# Substitutions in a minibinder against a DinB-like protein

The target is a DinB-like domain-containing protein from Chloroflexota. Its site combines a strand, a neighbouring loop and helical surface, and is rich in arginine.

Target sequence: MSRIDFVTGAPEKYAHLVEAVSTVSERLRSVTSTARAAAWTAPPRESDWTAQHTLAHMALFAQKNGVFIHQMATMTEPARRAFDEDAETAALEARPAAELIAIVESEVGKTVDLLSGTPDAGWGRPGSIRGARRSLRQQVQSHAEHLQEHVDQIADALG

Starting binder, 63 residues: QNIPLSEEDKDLLFNILDKLGRIGTEEAKKKFKKLMRFLKKINPDFVEYYFPNYSEDDDSYFQ

Structure prediction before any mutation:
Amino acid sequence: MSRIDFVTGAPEKYAHLVEAVSTVSERLRSVTSTARAAAWTAPPRESDWTAQHTLAHMALFAQKNGVFIHQMATMTEPARRAFDEDAETAALEARPAAELIAIVESEVGKTVDLLSGTPDAGWGRPGSIRGARRSLRQQVQSHAEHLQEHVDQIADALG
Amino acid sequence: QNIPLSEEDKDLLFNILDKLGRIGTEEAKKKFKKLMRFLKKINPDFVEYYFPNYSEDDDSYFQ
């Protein structure tokens, strides 16, 4: 009998991972709430990405890996579709930061909704990225870590 | 021959390899390949399960 976490709706065993994805939106809003428009494209000191570039990259992967997570929960052994990361990041980078934040929030929300409805057995389902196999649990953990790292990166870039 | 790895250790090793693949710099590729050579010696089933068509000469894992 699996216990369900009432906050996330997920099995208690995986609730911390769903929470880690869910708090991305809250944290992103918090670190960006007072940013001036010029801060987003301020020149990085050396090789660091601008906050705008980081946000575009984050929005892209919130979407691409969010779709892949959905596929892992619902399909048999999906492989993440190949995409041109540089071209798609550049296209997103041209959009206002507010739009990109909304994309991240929307894609995070979709992923949390999917995971909240995913039963215990679903968290073991396999999928692959470039031939490297992982479970849904492993992919959600990686996804949360990746997005949270970019929130930290944006916070640092914005000052 | 497979030197036993706990599920926790397999998870950590996979997370490290996956992150190195995501970074994809020449240094990260070098570390990835070195770790994979080690893992092929001590637990080839790990490599077969997580990277079933891995070839050291094929950099497609990094793109």

All structures are computed, and the effect of each substitution is inferred from the modelled interface rather than measured.

The binder initially meets the target through its first helix, its third helix and loop residues beyond. Each mutant is made from the best design so far, and its substitutions are carried forward only if it improves on that design.

## Aspartate 18 to serine

Where does the aspartate 18 to serine mutant land relative to the starting design?

Prediction: Below it. Asp18, in the binder's first helix, forms a salt bridge with target Arg134 and a hydrogen bond with target Ser142. With serine, the binder cannot be placed reliably, perhaps because a neutral side chain cannot pair with the arginine's charge.

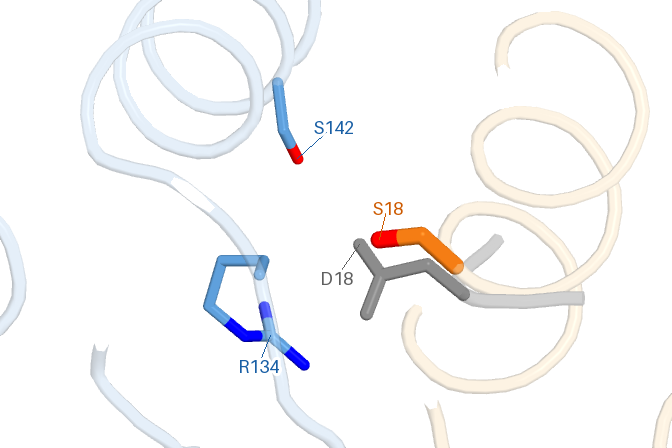
Aspartate 18 to serine, with the old side chain in gray, the new one in orange, and target Arg134 and Ser142 in blue. In every panel, a dashed line is a polar contact in that particular model; the text counts only contacts that most of the models share.

## Aspartate 11 to glutamate

Suppose aspartate 11 is changed to glutamate. What happens to binding?

Prediction: It probably weakens. Asp11, also in the first helix, makes a salt bridge with target Arg137 and a hydrogen bond with target Gln138. Glutamate keeps the charge, yet the modelled complex becomes uncertain, suggesting that its extra length fits poorly.

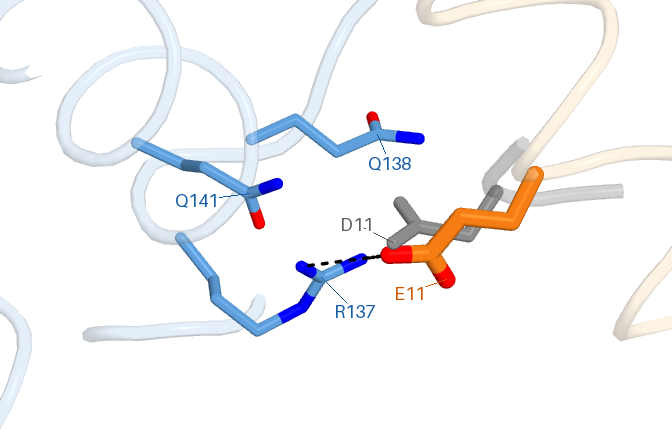
Aspartate 11 to glutamate, beside target Arg137, Gln138 and Gln141.

## Isoleucine 23 to serine

Does changing isoleucine 23 to serine make a better binder?

Prediction: No, the two are about on par. Neither residue keeps a steady contact with the target from this first-helix position, which may explain the indifference. Isoleucine stays.

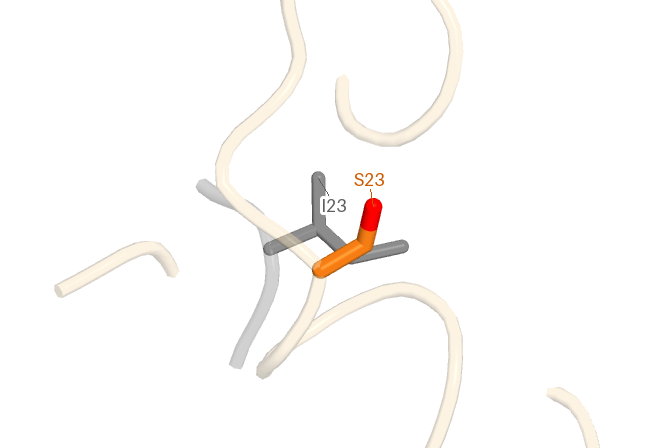
Isoleucine 23 to serine, with no target residue near enough to draw.

## Arginine 22 to leucine and tyrosine 61 to leucine

Does changing both arginine 22 and tyrosine 61 to leucine improve or spoil binding?

Prediction: It improves binding greatly. In the first helix, Arg22 rests against target His146, whereas Leu22 has no lasting partner. In the loop, Tyr61's backbone hydrogen bond to target Arg130 gives way to Leu61 lying against target Gly131. Elsewhere, binder Phe14 gains contact with target Ala132, while binder Asp18 and Lys19 lose their links to target Ser142 and Glu149, respectively.

Less positive charge near an arginine-rich site may help, as may a smaller loop residue, but the two effects cannot be separated. Both substitutions are carried forward.

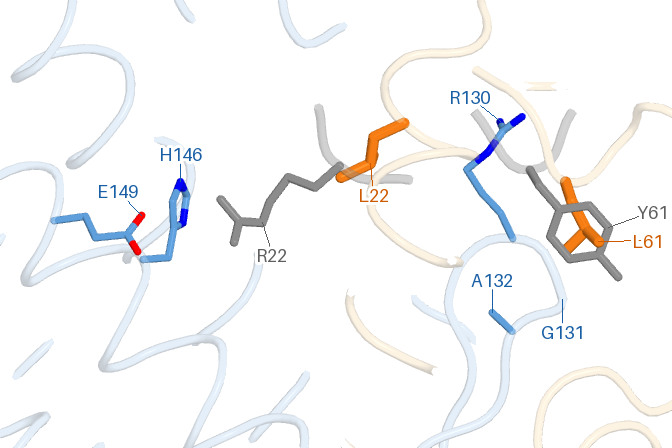
Arginine 22 and tyrosine 61 to leucine, with target Arg130, Gly131, Ala132, His146 and Glu149.

## Phenylalanine 14 to leucine

Which binds more strongly, the phenylalanine 14 to leucine mutant or the best design so far?

Prediction: The best design so far, by a wide margin. From the first helix, Phe14 lies across target Ala132, Arg133 and Arg134, whereas leucine only grazes target Gln138. Binder Tyr49 gains a backbone hydrogen bond to target Arg133, but binder Asp11 loses its bond to target Gln138 and binder Leu61 leaves target Gly131. The broad ring seems to seat the helix against the strand.

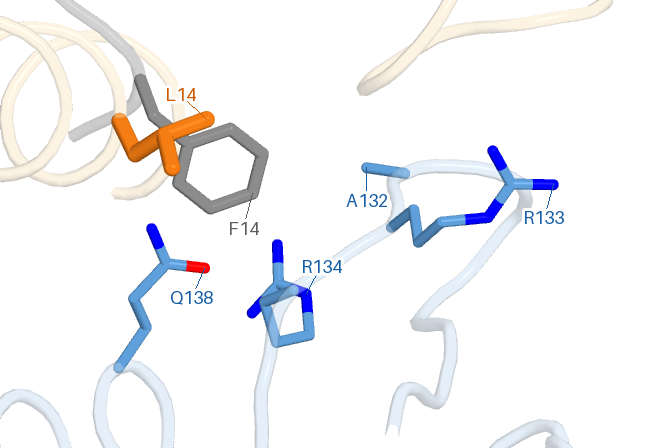
Phenylalanine 14 to leucine, with target Ala132, Arg133, Arg134 and Gln138.

## Aspartate 18 to leucine

Is the binder improved by changing aspartate 18 to leucine?

Prediction: It appears not; binding worsens. The salt bridge to target Arg134 is replaced by faint contact with that residue and target Ala132. Serine and leucine both fall short here, which points to a preference for negative charge.

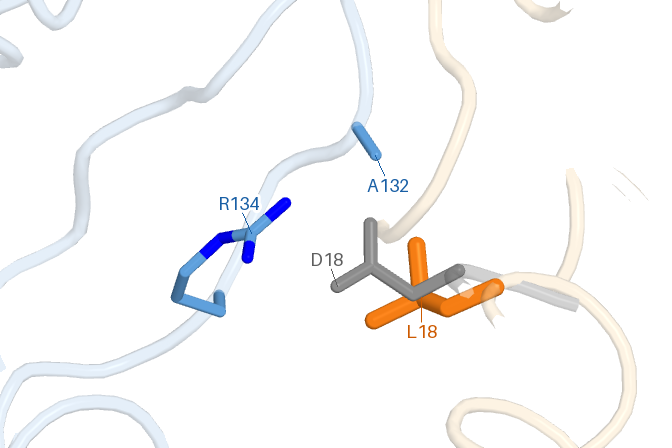
Aspartate 18 to leucine, near target Ala132 and Arg134.

## Serine 60 to leucine

Where does the serine 60 to leucine mutant land relative to the best design so far?

Prediction: Below it. Ser60, in a binder loop, has a backbone hydrogen bond with target Arg130, which leucine merely brushes. The bulkier, nonpolar side chain may shift the loop out of bonding position.

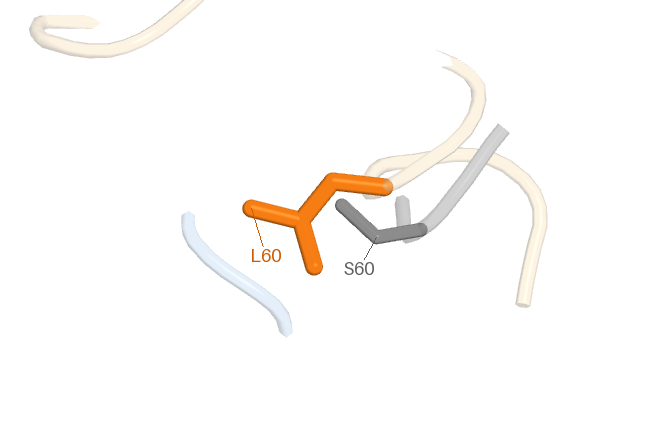
Serine 60 to leucine, with no target residue close enough to show.

## Glutamate 7 to tyrosine

Suppose glutamate 7 is changed to tyrosine. How does binding respond?

Prediction: It probably weakens. Glu7, in the first helix, hardly reaches target Arg137, while tyrosine hydrogen-bonds to it, and binder Leu61 gains contact with target Ala132. However, binder Tyr50 loses both its hydrogen bond and its packing with target Gln138. Those losses, or the missing negative charge, may outweigh the gains.

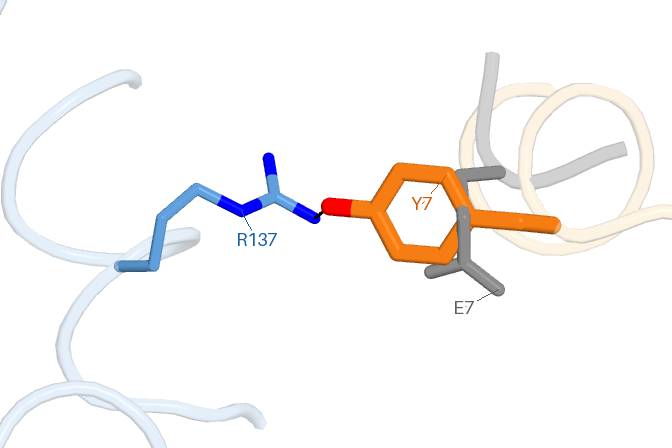
Glutamate 7 to tyrosine, beside target Arg137.

## Leucine 5 to phenylalanine and tyrosine 49 to arginine

Do leucine 5 to phenylalanine and tyrosine 49 to arginine together make a better binder?

Prediction: No, a far poorer one. Binder Leu5 sits in a loop without steady target contact, while Tyr49, in the third helix, leans on target Arg133. The mutant has no dependable placement. Repulsion between arginines is plausible, but the change at position 5 may also contribute.

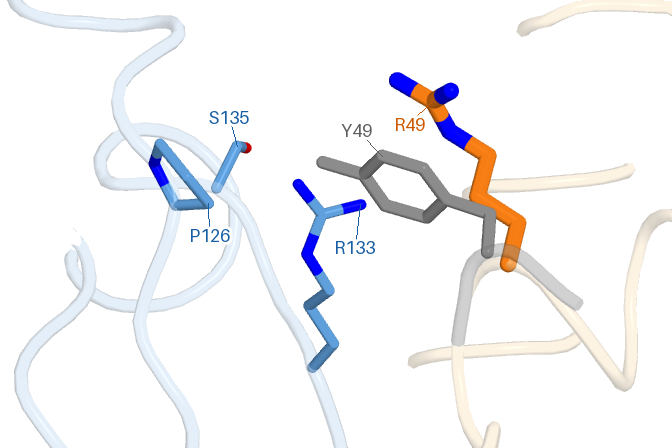
Tyrosine 49 to arginine, with target Pro126, Arg133 and Ser135.

## Proline 52 to valine and glutamine 63 to alanine

Does pairing proline 52 to valine with glutamine 63 to alanine tend to improve or spoil binding?

Prediction: It spoils binding badly. Both original loop residues touch the target only lightly, Pro52 at target Gly131 and Arg133, and Gln63 at target Glu85 and Arg130. Such slight contacts do not explain why the mutant's docking becomes uncertain. Losing proline's rigidity is one possibility, though neither substitution is tested alone.

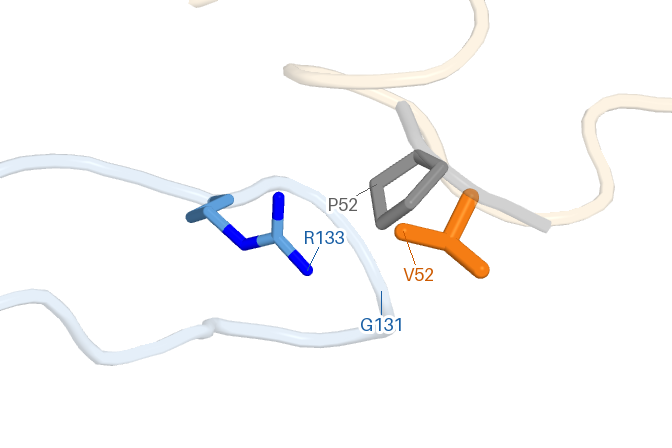
Proline 52 to valine, near target Gly131 and Arg133.

## Leucine 22 to tyrosine

Which binds more strongly, the leucine 22 to tyrosine mutant or the best design so far?

Prediction: The mutant appears stronger. Where leucine has no steady partner, Tyr22 packs against target Glu85 and hydrogen-bonds to it. Binder Gln63 also gains a bond to that glutamate, and binder Leu61 settles against target Ala132. A long ring tipped with a hydroxyl donor seems well suited to reaching the carboxylate. Tyr22 is carried forward.

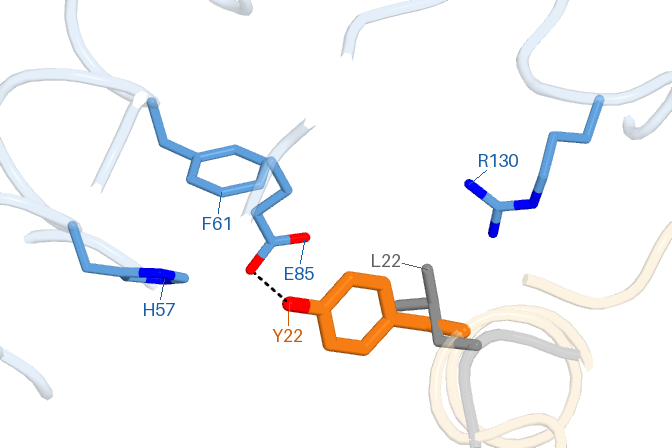
Leucine 22 to tyrosine, with target His57, Phe61, Glu85 and Arg130.

## Leucine 61 to phenylalanine

Is the binder improved by changing its leucine 61 to phenylalanine?

Prediction: It appears not; binding worsens sharply. Leu61 has a backbone hydrogen bond to target Arg130 and lies against target Gly131 and Ala132. Phenylalanine keeps only the glycine contact. Binder Asp18 gains a salt bridge with target Arg130, but binder Gln63 loses its bond to target Glu85. A rigid ring may fit this stretch of the target poorly.

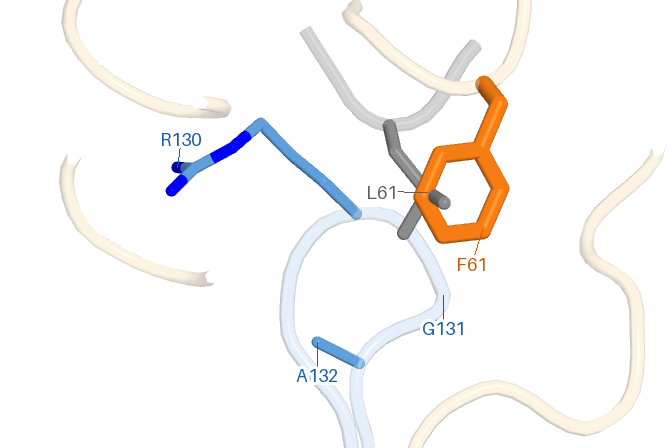
Leucine 61 to phenylalanine, beside target Arg130, Gly131 and Ala132.

## Aspartate 11 to tyrosine

Where does the aspartate 11 to tyrosine mutant land relative to the best design so far?

Prediction: Far below it. Aspartate engages target Arg137 and Gln138, whereas tyrosine yields no trustworthy arrangement of the complex. A large neutral ring is probably a poor substitute for a compact charge.

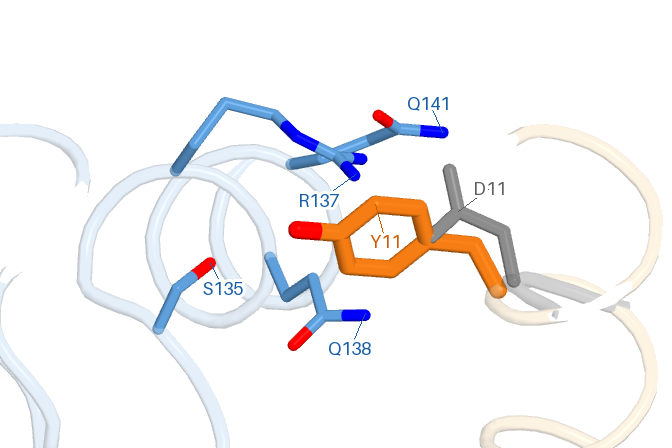
Aspartate 11 to tyrosine, laid onto the earlier design's pose, with target Ser135, Arg137, Gln138 and Gln141.

## Aspartate 11 to asparagine

Suppose aspartate 11 is changed to asparagine. What happens to binding?

Prediction: It probably weakens greatly. Asparagine is close to aspartate in size and can form hydrogen bonds, but cannot make the salt bridge to target Arg137. The binder's position again becomes uncertain, suggesting that the charge itself matters.

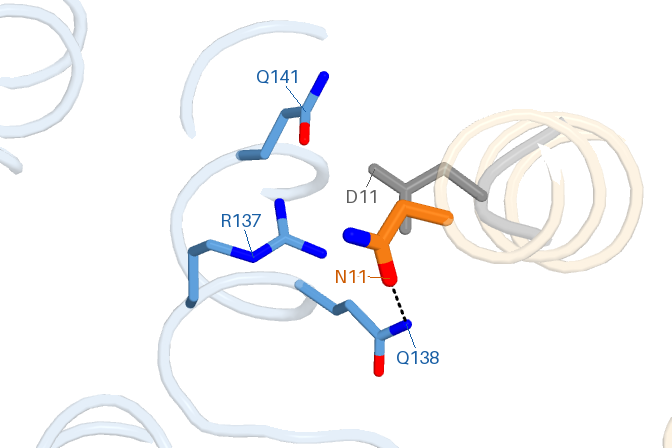
Aspartate 11 to asparagine, with target Arg137, Gln138 and Gln141.

## Aspartate 11 to glutamate and tyrosine 49 to arginine

Is a mutant combining aspartate 11 to glutamate with tyrosine 49 to arginine the better binder?

Prediction: No, it is much poorer. Asp11's bonds to target Arg137 and Gln138 and Tyr49's packing against target Arg133 give way to an unreliable complex. Glutamate alone is unfavorable in the starting design and arginine may add repulsion, but their shares here are unknown.

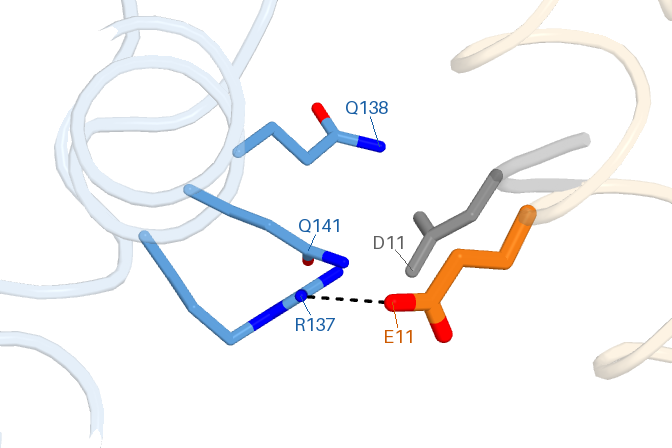
Aspartate 11 to glutamate, near target Arg137, Gln138 and Gln141.

## Tyrosine 22 to glutamate and asparagine 53 to aspartate

Do tyrosine 22 to glutamate and asparagine 53 to aspartate together improve or spoil binding?

Prediction: They spoil it severely. Tyr22 bonds to and rests on target Glu85, while Asn53, in a binder loop, has no regular target partner. The mutant finds no convincing fit. Glutamate may repel target Glu85, although an effect of the loop substitution cannot be excluded.

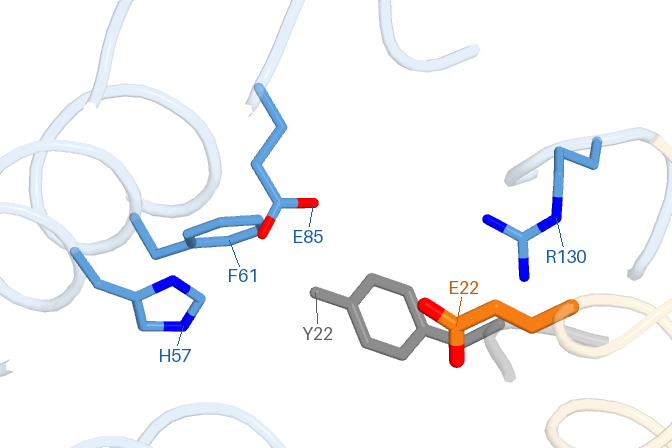
Tyrosine 22 to glutamate, with target His57, Phe61, Glu85 and Arg130.

## Leucine 61 to methionine

Which binds more strongly, the leucine 61 to methionine mutant or the best design so far?

Prediction: The mutant appears stronger. Met61 keeps the backbone hydrogen bond to target Arg130 but gives up leucine's packing against target Gly131 and Ala132. Meanwhile, binder Gln63 gains a hydrogen bond and close packing with target Arg130. Flexible methionine may let the binder's tail settle more favorably, and it is kept.

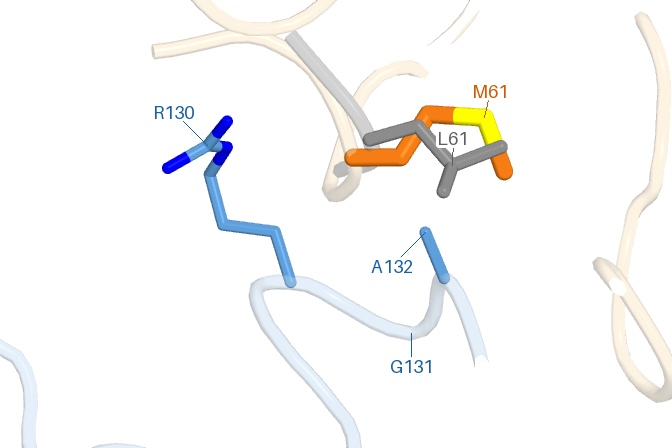
Leucine 61 to methionine, beside target Arg130, Gly131 and Ala132.

## What does this target want from a binder?

The best design overall differs from the start by arginine 22 to tyrosine and tyrosine 61 to methionine. It is predicted to bind far better, with a confidently modelled interface.

Final sequence: QNIPLSEEDKDLLFNILDKLGYIGTEEAKKKFKKLMRFLKKINPDFVEYYFPNYSEDDDSMFQ

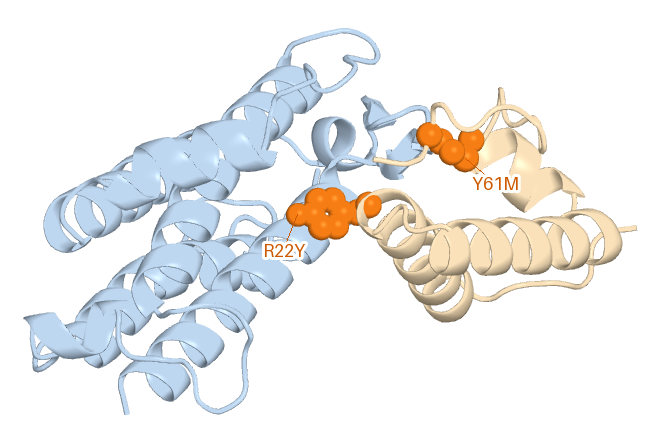
The final complex, with the target in pale blue, the binder in pale orange and side chains that differ from the start as orange spheres.

In the binder's first helix, the predictions favor aspartate at 11 for target Arg137 and Gln138, and aspartate at 18 for target Arg134. They also favor a phenylalanine ring at 14 across the target's strand, and tyrosine at 22 to reach target Glu85.

Binder Tyr49, Tyr50 and Phe51 line the same strand, with Tyr50 pairing backbone to backbone with target Arg133, though none is substituted alone. In the tail, the predictions favor serine over leucine at 60 and a flexible, nonaromatic side chain at 61, with binder Gln63 bonding to target Glu85 and Arg130.

They argue against removing either aspartate's charge, lengthening the side chain at 11, shrinking the one at 14, or placing tyrosine at 7 or phenylalanine at 61. Arginine at 49, glutamate at 22 and replacing Pro52 or Gln63 also look risky, on the weaker evidence of paired substitutions. A new contact is best judged alongside whatever the rest of the modelled interface loses.